# Covering the strand and loop face of the HicA toxin from Sporomusa termitida

The binder covers a face of the target made from neighbouring strands, a loop beside them and the edge of a helix. It is a patchwork of small greasy patches, polar side chains and exposed backbone. The target is the HicA toxin of a bacterial toxin-antitoxin pair from Sporomusa termitida, and the sequence shown may be only one domain of it.

Target sequence: MPIRFDHGDVRRLLKHFGFQRMGKESFSYIGQTFGVNRTVKFDYPSDRTQLKVGTAGAIAKSLGFKDQQEMKDYIHKNL

Starting binder sequence: SREAMRALREGRRELRREYERAARRARGEGEIEQLIEQAMQLAEITREVLEEGDEEKARKATDHMRRMMEELERQ

This is the structural model for those sequences.
Amino acid sequence: MPIRFDHGDVRRLLKHFGFQRMGKESFSYIGQTFGVNRTVKFDYPSDRTQLKVGTAGAIAKSLGFKDQQEMKDYIHKNL
Amino acid sequence: SREAMRALREGRRELRREYERAARRARGEGEIEQLIEQAMQLAEITREVLEEGDEEKARKATDHMRRMMEELERQ
Repeated sequence: MPIRFDHGDVRRLLKHFGFQRMGKESFSYIGQTFGVNRTVKFDYPSDRTQLKVGTAGAIAKSLGFKDQQEMKDYIHKNL
Repeated sequence: SREAMRALREGRRELRREYERAARRARGEGEIEQLIEQAMQLAEITREVLEEGDEEKARKATDHMRRMMEELERQ
């Protein structure tokens, strides 16, 4: 059974890559994945909130993954 | 310092203008256009950080904007 994404997964992934949150009320993070500097928008009300499929896909692309499946595989392998 | 913060504000404005020009050139190039939109979002957040007076974060955000532009220029 595939593991679902929650907001905690993304938070831990951003920490893994060393992303830094900008501003007090911004949902933006800056960092680098795969040698490319990126800015990622991620609003998370709690770690246990499940990500919607469209949101997970958008986050995956912003981080340089081809899709949310590649992001999930990366999390399973490296976290 | 006040001088460093003034320089960071000016740098952010200049970088935002560079991104606006790049966005016009990249119209219709989806992946590049998305990266530019990310950079322009960062430009607005950098203004917020400057208003908070956080020199270190403002420097990091501005450096990040510069690096993103350099990467786009190599494409």

Structures and binding changes alike were computed, and no measurement has confirmed them.

The binder is a 75-residue bundle of three helices. At the start, helices 2 and 3 made the contacts. On helix 2, Gln38 hydrogen-bonded to the backbone of the target's Thr39, Leu42 sat on Ile30, Ile45 covered Met22, Ser26 and Ser28, and Glu52 held Lys24. On helix 3, Lys57 lay on Met22, while His64, Arg67, Met68 and Glu71 gathered around Asn37.

Each variant was built on the working design, which was replaced only when a variant was predicted to be better.

## Leu42→Phe, Val49→Ile, Glu52→Arg

Relative to the working design, this helix 2 trio was predicted to weaken the association with the target greatly. Leu42 had rested on Ile30, Val49 had grazed Met22 and Gly23, and Glu52 had bonded to the backbone of Lys24. The variant gave no trustworthy binding pose. One likely problem was charge: Arg52 would put a positive group beside the target's positive Lys24.

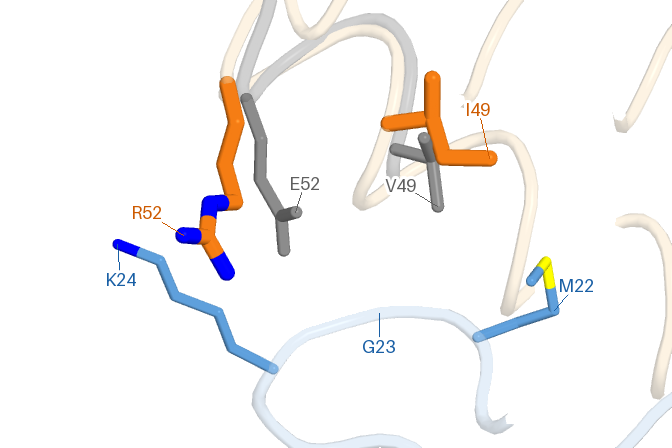
Glu52→Arg and Val49→Ile, laid onto the earlier design's pose, near the target's Met22, Gly23 and Lys24; old side chains are gray, new ones orange and target residues blue. The close-ups each come from a single predicted structure, whose polar contacts are dashed; a bond that most other predictions lack is treated as absent in the text.

## Gln34→Leu, Ile45→Phe, Lys60→Arg

The entry for these three substitutions listed their predicted effect on binding as strongly unfavorable. Ile45 had covered Met22, Ser26 and Ser28, whereas Gln34 only brushed Lys61 and Ser62, and Lys60 only brushed Gln20 and Ile30. No dependable placement survived. Phe45 is bulkier than Ile, so crowding at this central spot is a plausible cause, though the trio was not separated.

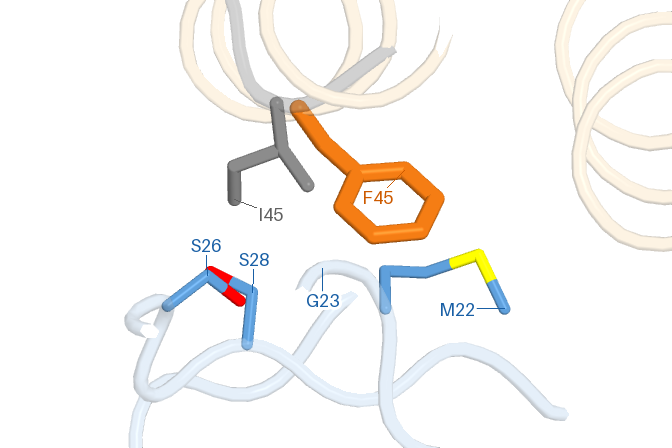
Ile45→Phe, laid onto the earlier design's pose, near the target's Met22, Gly23, Ser26 and Ser28.

## Lys60→Leu, Arg67→Tyr, Met68→Val

Swapping in these three helix 3 residues was predicted to leave a weaker binder of the target. Arg67 and Met68 had both lain against Asn37, with Lys60 at the margin near Gln20 and Ile30. Without a reliable pose for the variant, the contacts could not show which change did the harm.

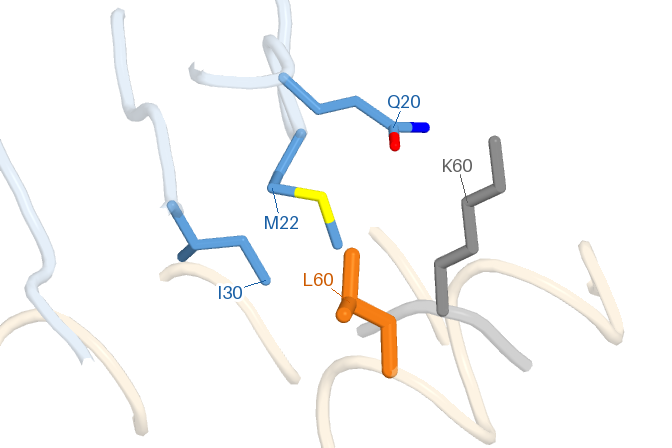
Lys60→Leu near the target's Gln20, Met22 and Ile30.

## Val49→Ala, His64→Asn

In the model, this pair rendered the binder far less sticky toward the target. Val49 had made only light contact with Met22 and Gly23. His64 had done more, covering Ile30, Gly31 and Asn37 and hydrogen-bonding to the backbone of Arg38. No settled pose was found with Asn64, whose smaller side chain probably could not do both jobs.

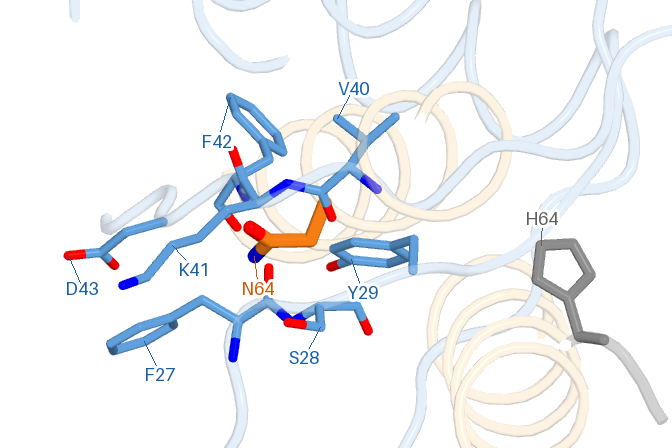
His64→Asn, laid onto the earlier design's pose, with target residues including Ser28, Tyr29, Val40 and Lys41.

## Ile45→Tyr, His64→Glu

Predicted binding outlook for Ile45→Tyr with His64→Glu: strongly negative. The pair altered two anchors at once, Ile45 over Met22, Ser26 and Ser28, and His64 over Ile30, Gly31 and Asn37. The binder could not be placed with confidence afterwards. Tyr is larger and more polar than Ile, and Glu brings a negative charge to a partly greasy patch; either may have contributed.

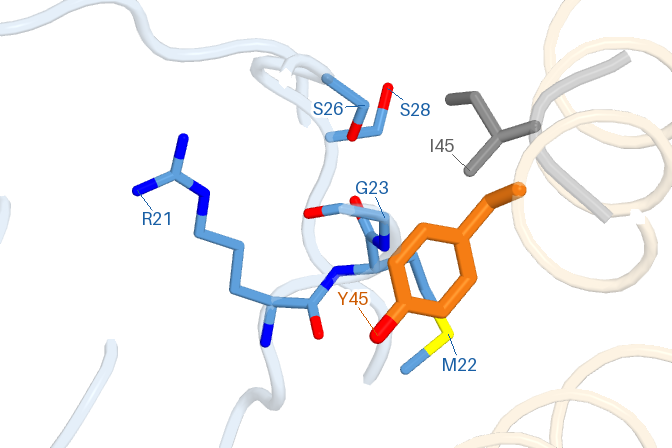
Ile45→Tyr, laid onto the earlier design's pose, near the target's Arg21, Met22, Gly23, Ser26 and Ser28.

## Val49→Glu, Lys60→Gln, Arg67→His

Relative to the working design, these substitutions were predicted to weaken the association greatly. Val49 and Lys60 had been peripheral, the first near Met22 and Gly23, the second near Gln20 and Ile30, while Arg67 lay on Asn37. The variant had no credible bound arrangement. A charged Glu49 beside the greasy Met22 was probably unhelpful.

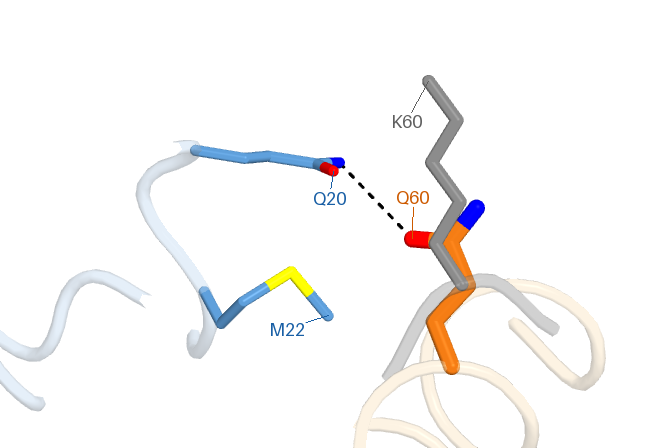
Lys60→Gln near the target's Gln20 and Met22.

## Ala61→Glu, Met68→Arg, Glu71→Arg

The entry for this helix 3 trio listed its predicted effect on binding as strongly unfavorable. Ala61 had skimmed Met22 and Ile30, and Met68 had lain on Asn37. Glu71 had hydrogen-bonded to both the side chain and the backbone of Asn37. Those contacts could not be traced in the variant, whose pose was unreliable. Two new positive charges near a strand carrying Arg38 may have been unwelcome.

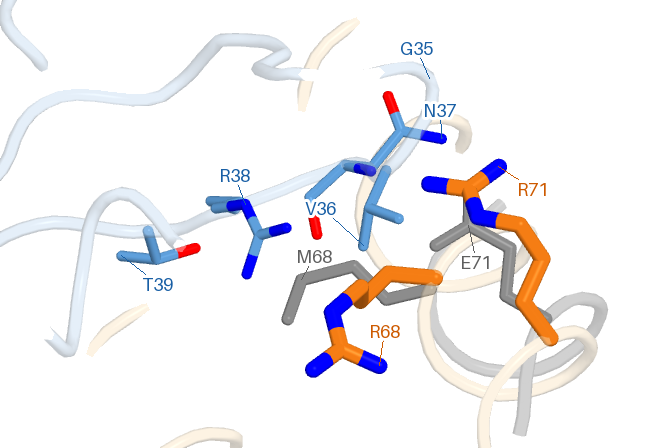
Met68→Arg and Glu71→Arg, laid onto the earlier design's pose, near the target's Gly35, Val36, Asn37, Arg38 and Thr39.

## Ala4→Leu, Gln41→Leu, Ile45→Val

Swapping in these three residues was predicted to leave a stronger binder of the target, and all three were carried forward. Gln41 had hardly met Lys41; Leu41 lay on Thr39 and Val40, where a greasy side chain plausibly suits better than a polar one. Val45 kept Met22 and Ser28 but gave up Ser26. Residue 4, on helix 1, had no steady target contact before or after.

Nearby, Gln34 gained a hydrogen bond to the backbone of Ser62, and Glu48 one to the backbone of Glu25. Leu42 moved from Ile30 to Thr39. The gain belongs to the set, not to any one member.

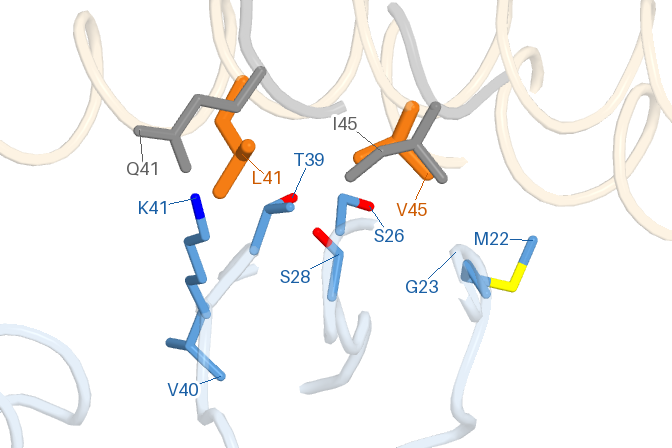
Ile45→Val and Gln41→Leu near the target's Met22, Ser26, Ser28, Thr39, Val40 and Lys41.

## Leu35→Arg, Val45→Ala, Ala61→Lys

In the model, this set rendered the binder far less sticky toward the target. Leu35 had lain on Val36, Val45 on Met22 and Ser28, and Ala61 had just reached Met22. No secure pose replaced them. Charged Arg35 and Lys61 were probably poor company for Val36 and Met22, while Ala45 offered less surface than Val.

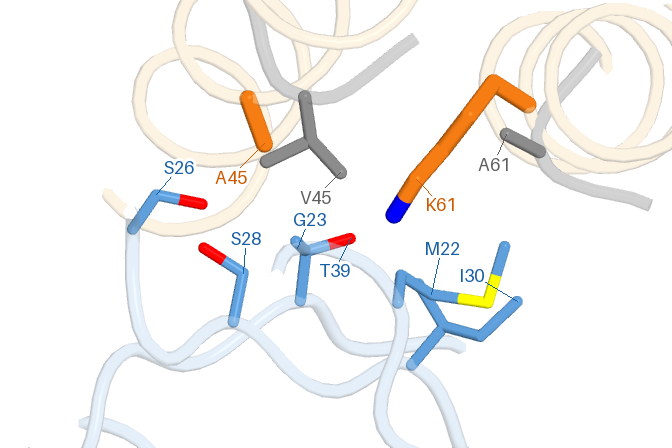
Val45→Ala and Ala61→Lys, laid onto the earlier design's pose, near the target's Met22, Gly23, Ser26, Ser28, Ile30 and Thr39.

## Val49→Trp, Ala61→Val

Predicted binding outlook for Val49→Trp with Ala61→Val: strongly negative. Both positions faced Met22, Val49 firmly and Ala61 lightly. Both new side chains were larger, Trp much more so, and the binder lost any well-defined placement. Crowding around Met22 is the likeliest reading.

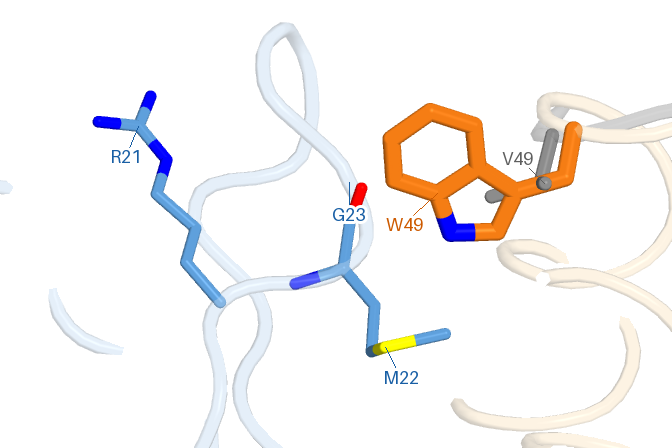
Val49→Trp, laid onto the earlier design's pose, near the target's Arg21, Met22 and Gly23.

## Gly11→Leu, Leu42→Met

Relative to the working design, this pair was predicted to strengthen the association with the target, and it was carried forward. Leu42 had touched only Thr39; Met42 reached both Thr39 and Ile30, perhaps because its side chain is longer. Residue 11, on helix 1, never had a steady target contact.

On helix 3, His64 added a hydrogen bond to Thr39, and Met68 came to rest on Thr39 as well. Some contacts went, including Leu35 on Val36 and Gln34 on Lys61. The pair's shares cannot be divided.

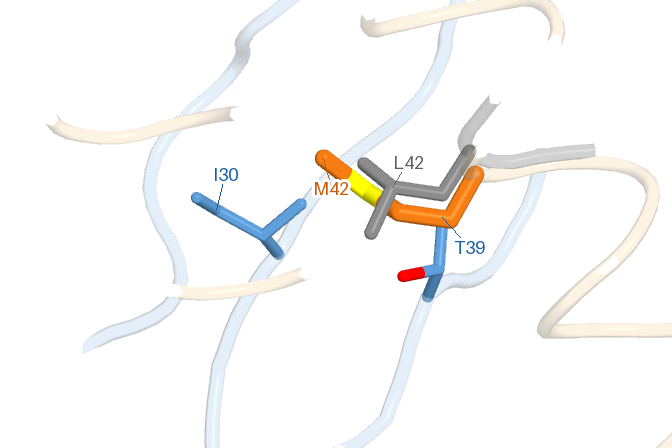
Leu42→Met near the target's Ile30 and Thr39.

## Val49→Leu, Lys57→Tyr, Glu71→Asp

The entry for these substitutions listed their predicted effect on binding as null, and the working design was kept. Leu49 held Met22 more loosely than Val had, while Tyr57 kept Met22 and added Gly23. Asp71, shorter but still acidic, retained both hydrogen bonds to Asn37 and lost Val36. Small gains and losses seem to have roughly cancelled.

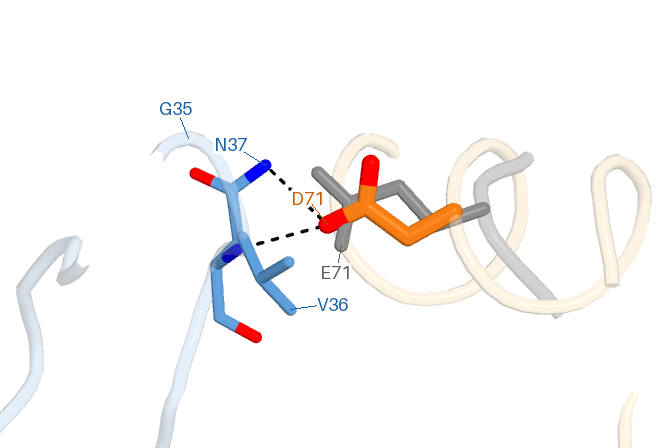
Glu71→Asp near the target's Gly35, Val36 and Asn37.

## Leu41→Glu, Val45→Pro, Glu52→Asn

Swapping in these three residues was predicted to leave a much weaker binder of the target. Leu41 had covered Thr39 and Val40, Val45 had covered Met22, and Glu52 had sat lightly by Lys24. The variant could not be docked convincingly. Glu41 would set a charge where a greasy side chain had been, which probably cost contact there; Pro is also a poor fit within a helix.

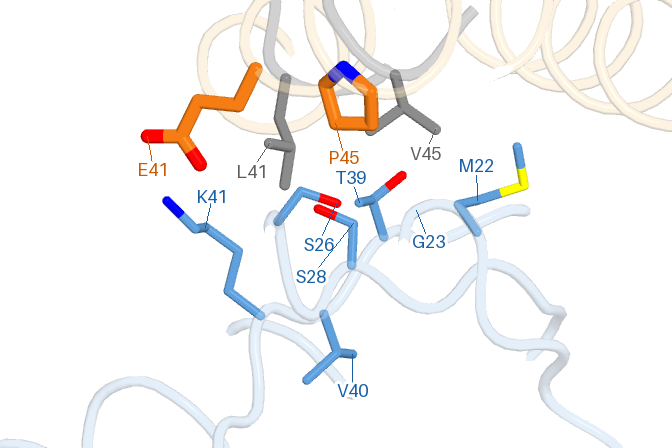
Val45→Pro and Leu41→Glu near the target's Met22, Ser26, Ser28, Thr39, Val40 and Lys41.

## His64→Tyr, Arg67→Tyr, Met68→Gln

In the model, this trio rendered the binder far less sticky toward the target, even though its contacts could still be followed. Tyr64 stayed on Ile30, Gly31 and Asn37, but its hydrogen bond went to the backbone of Gly31, replacing those to Arg38's backbone and to Thr39. Tyr67 kept Asn37 and added Val36, while Gln68 only skirted Thr39. Glu71 also lost its bond to the backbone of Asn37. Extra aromatic surface apparently did not repay the lost polar contacts.

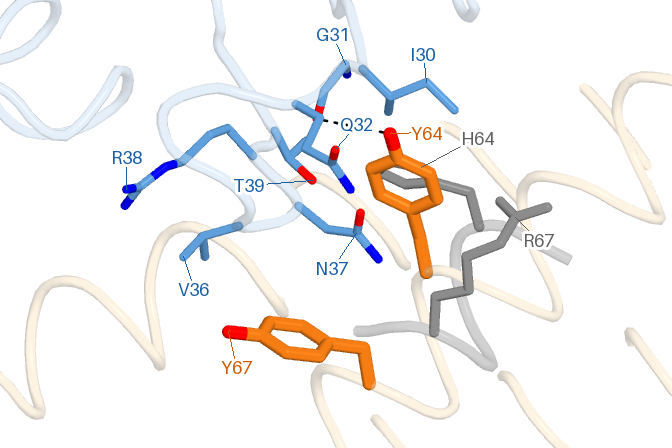
His64→Tyr and Arg67→Tyr near the target's Ile30, Gly31, Val36, Asn37, Arg38 and Thr39.

## Leu35→Ala, Glu48→His, His64→Glu

Predicted binding outlook for these three substitutions: strongly negative. Leu35 had been marginal, near Val36 and Arg38. Glu48 had hydrogen-bonded to Ser26, and His64 had joined Ile30, Gly31, Asn37, Arg38 and Thr39. The model offered no firm pose. Losing His64's broad set of contacts probably mattered, but the trio hides each share.

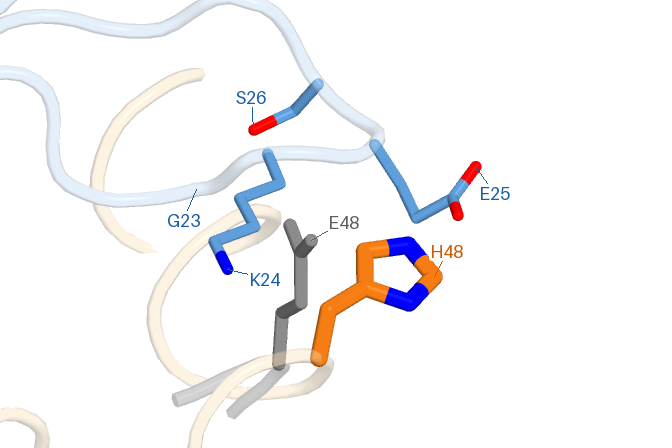
Glu48→His, laid onto the earlier design's pose, near the target's Gly23, Lys24, Glu25 and Ser26.

## Gln38→Ser, Leu41→Gln, Glu48→Thr

Relative to the working design, these helix 2 substitutions were predicted to weaken the association greatly. Gln38 had hydrogen-bonded to the backbone of Thr39 and Ser62; Ser38, a shorter polar residue, made only loose contact with the strand. Gln41 kept Thr39 but lost Val40, and Thr48 lost the bond to Ser26. A new hydrogen bond from Lys60 to Gln20 did not make up the difference.

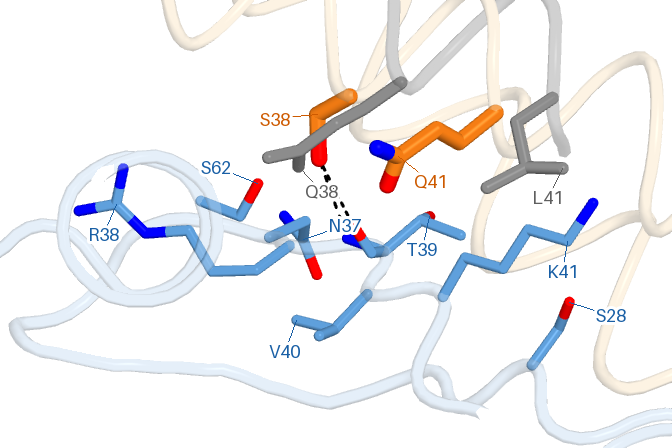
Leu41→Gln and Gln38→Ser near the target's Asn37, Arg38, Thr39, Val40, Lys41 and Ser62.

## Val49→Tyr, Glu71→Arg

The entry for this pair listed its predicted effect on binding as strongly unfavorable. Val49 had lain on Met22, and Glu71 had touched Val36 while hydrogen-bonding to Asn37. Neither arrangement could be recovered with confidence. A large aromatic ring at 49 and a reversed charge at 71 are both reasonable suspects.

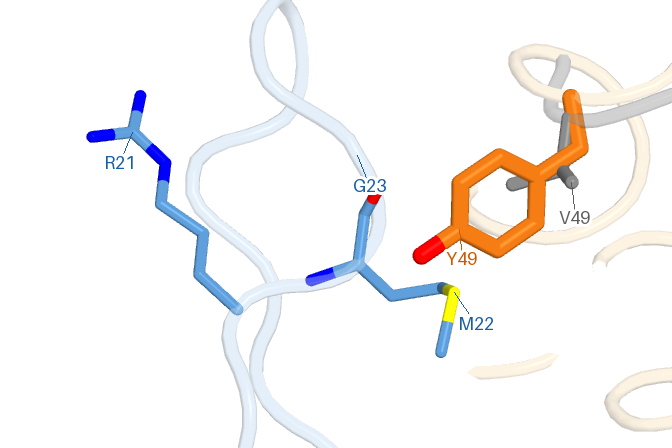
Val49→Tyr, laid onto the earlier design's pose, near the target's Arg21, Met22 and Gly23.

## Lys60→Asn, Glu71→Met

Swapping in this pair was predicted to leave an equally good binder of the target, so the working design stayed. Asn60 gained a hydrogen bond to Gln20. Met71, unable to replace Glu71's hydrogen bonds to Asn37, kept only Val36. The new polar contact may have offset the lost ones.

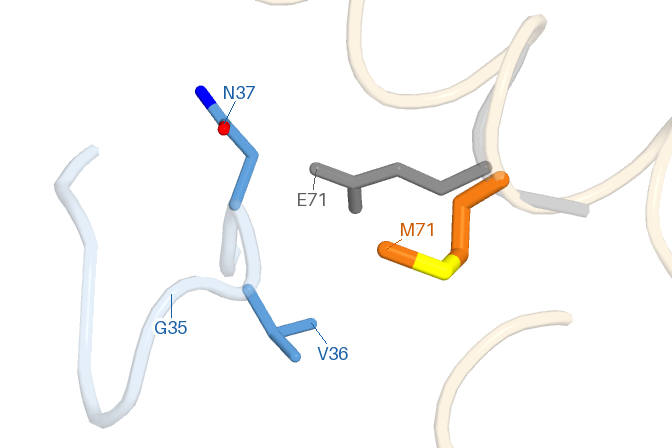
Glu71→Met near the target's Gly35, Val36 and Asn37.

## Glu20→Arg, Glu29→Asp, Thr62→Val

In the model, this trio rendered the binder stickier toward the target, and it was carried forward. None of the three positions, on helix 1, in a loop and on helix 3, had a steady target contact before or after. Val49 even lost its hold on Met22. The contacts therefore do not explain the gain.

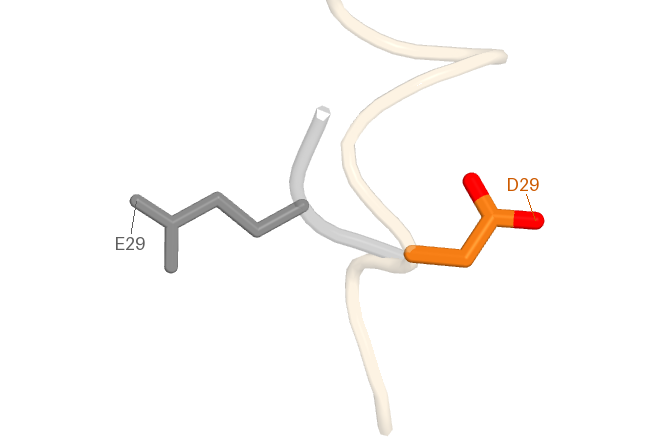
Glu29→Asp, with no target residue close enough to be drawn.

## The final design

This last variant was the best overall, and was predicted to bind far better than the starting design.

Final binder sequence: SRELMRALRELRRELRREYRRAARRARGDGEIEQLIEQAMLMAEVTREVLEEGDEEKARKAVDHMRRMMEELERQ

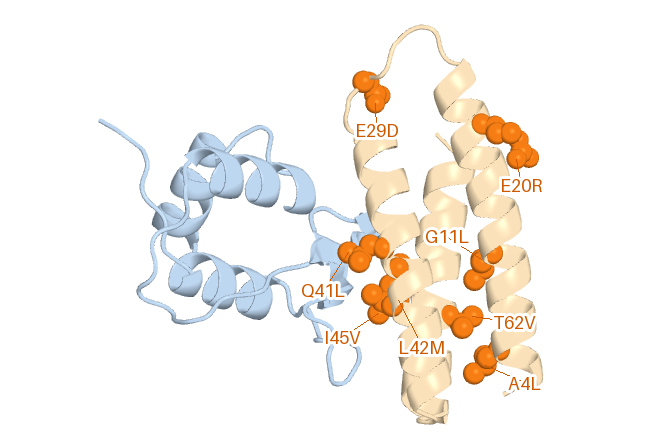
The whole final complex, with the target pale blue, the binder pale orange and the side chains that differ from the start shown as orange spheres.

## What this target wants from a binder

The predictions favor a two-helix grip. On helix 2, position 38 wants a long polar side chain: Gln38 bonds to the backbone of Thr39 and Ser62. Position 41 favors a greasy residue over Thr39, Val40 and Lys41; Gln and Glu appeared only in weaker sets. Met42 spans Ile30 and Thr39, and a modest Val45 suits Met22. Phe, Tyr, Ala and Pro at 45 all came in losing company.

Glu52 suits Lys24 and its backbone, whereas sets with Arg or Asn there fared badly. On helix 3, His64 is the most connected residue, reaching Ile30, Gly31, Asn37, Arg38 and Thr39; sets carrying Asn, Glu or Tyr there were all much weaker. Arg67 and Met68 complete the cover around Asn37.

Some positions look more forgiving. Asp or Met at 71 appeared in neutral sets, but Arg appeared only in poor ones. At 49, Leu came in a neutral set, while Ile, Ala, Glu, Trp and Tyr came in losing ones, so size alone does not explain that site.

The predictions advise against bulk or charge near Met22, and against giving up polar contacts with the strand for aromatic surface. Every variant changed at least two residues, so these are leanings for single positions, not proofs. The last gain also shows that residues away from the interface can matter without the contacts revealing why.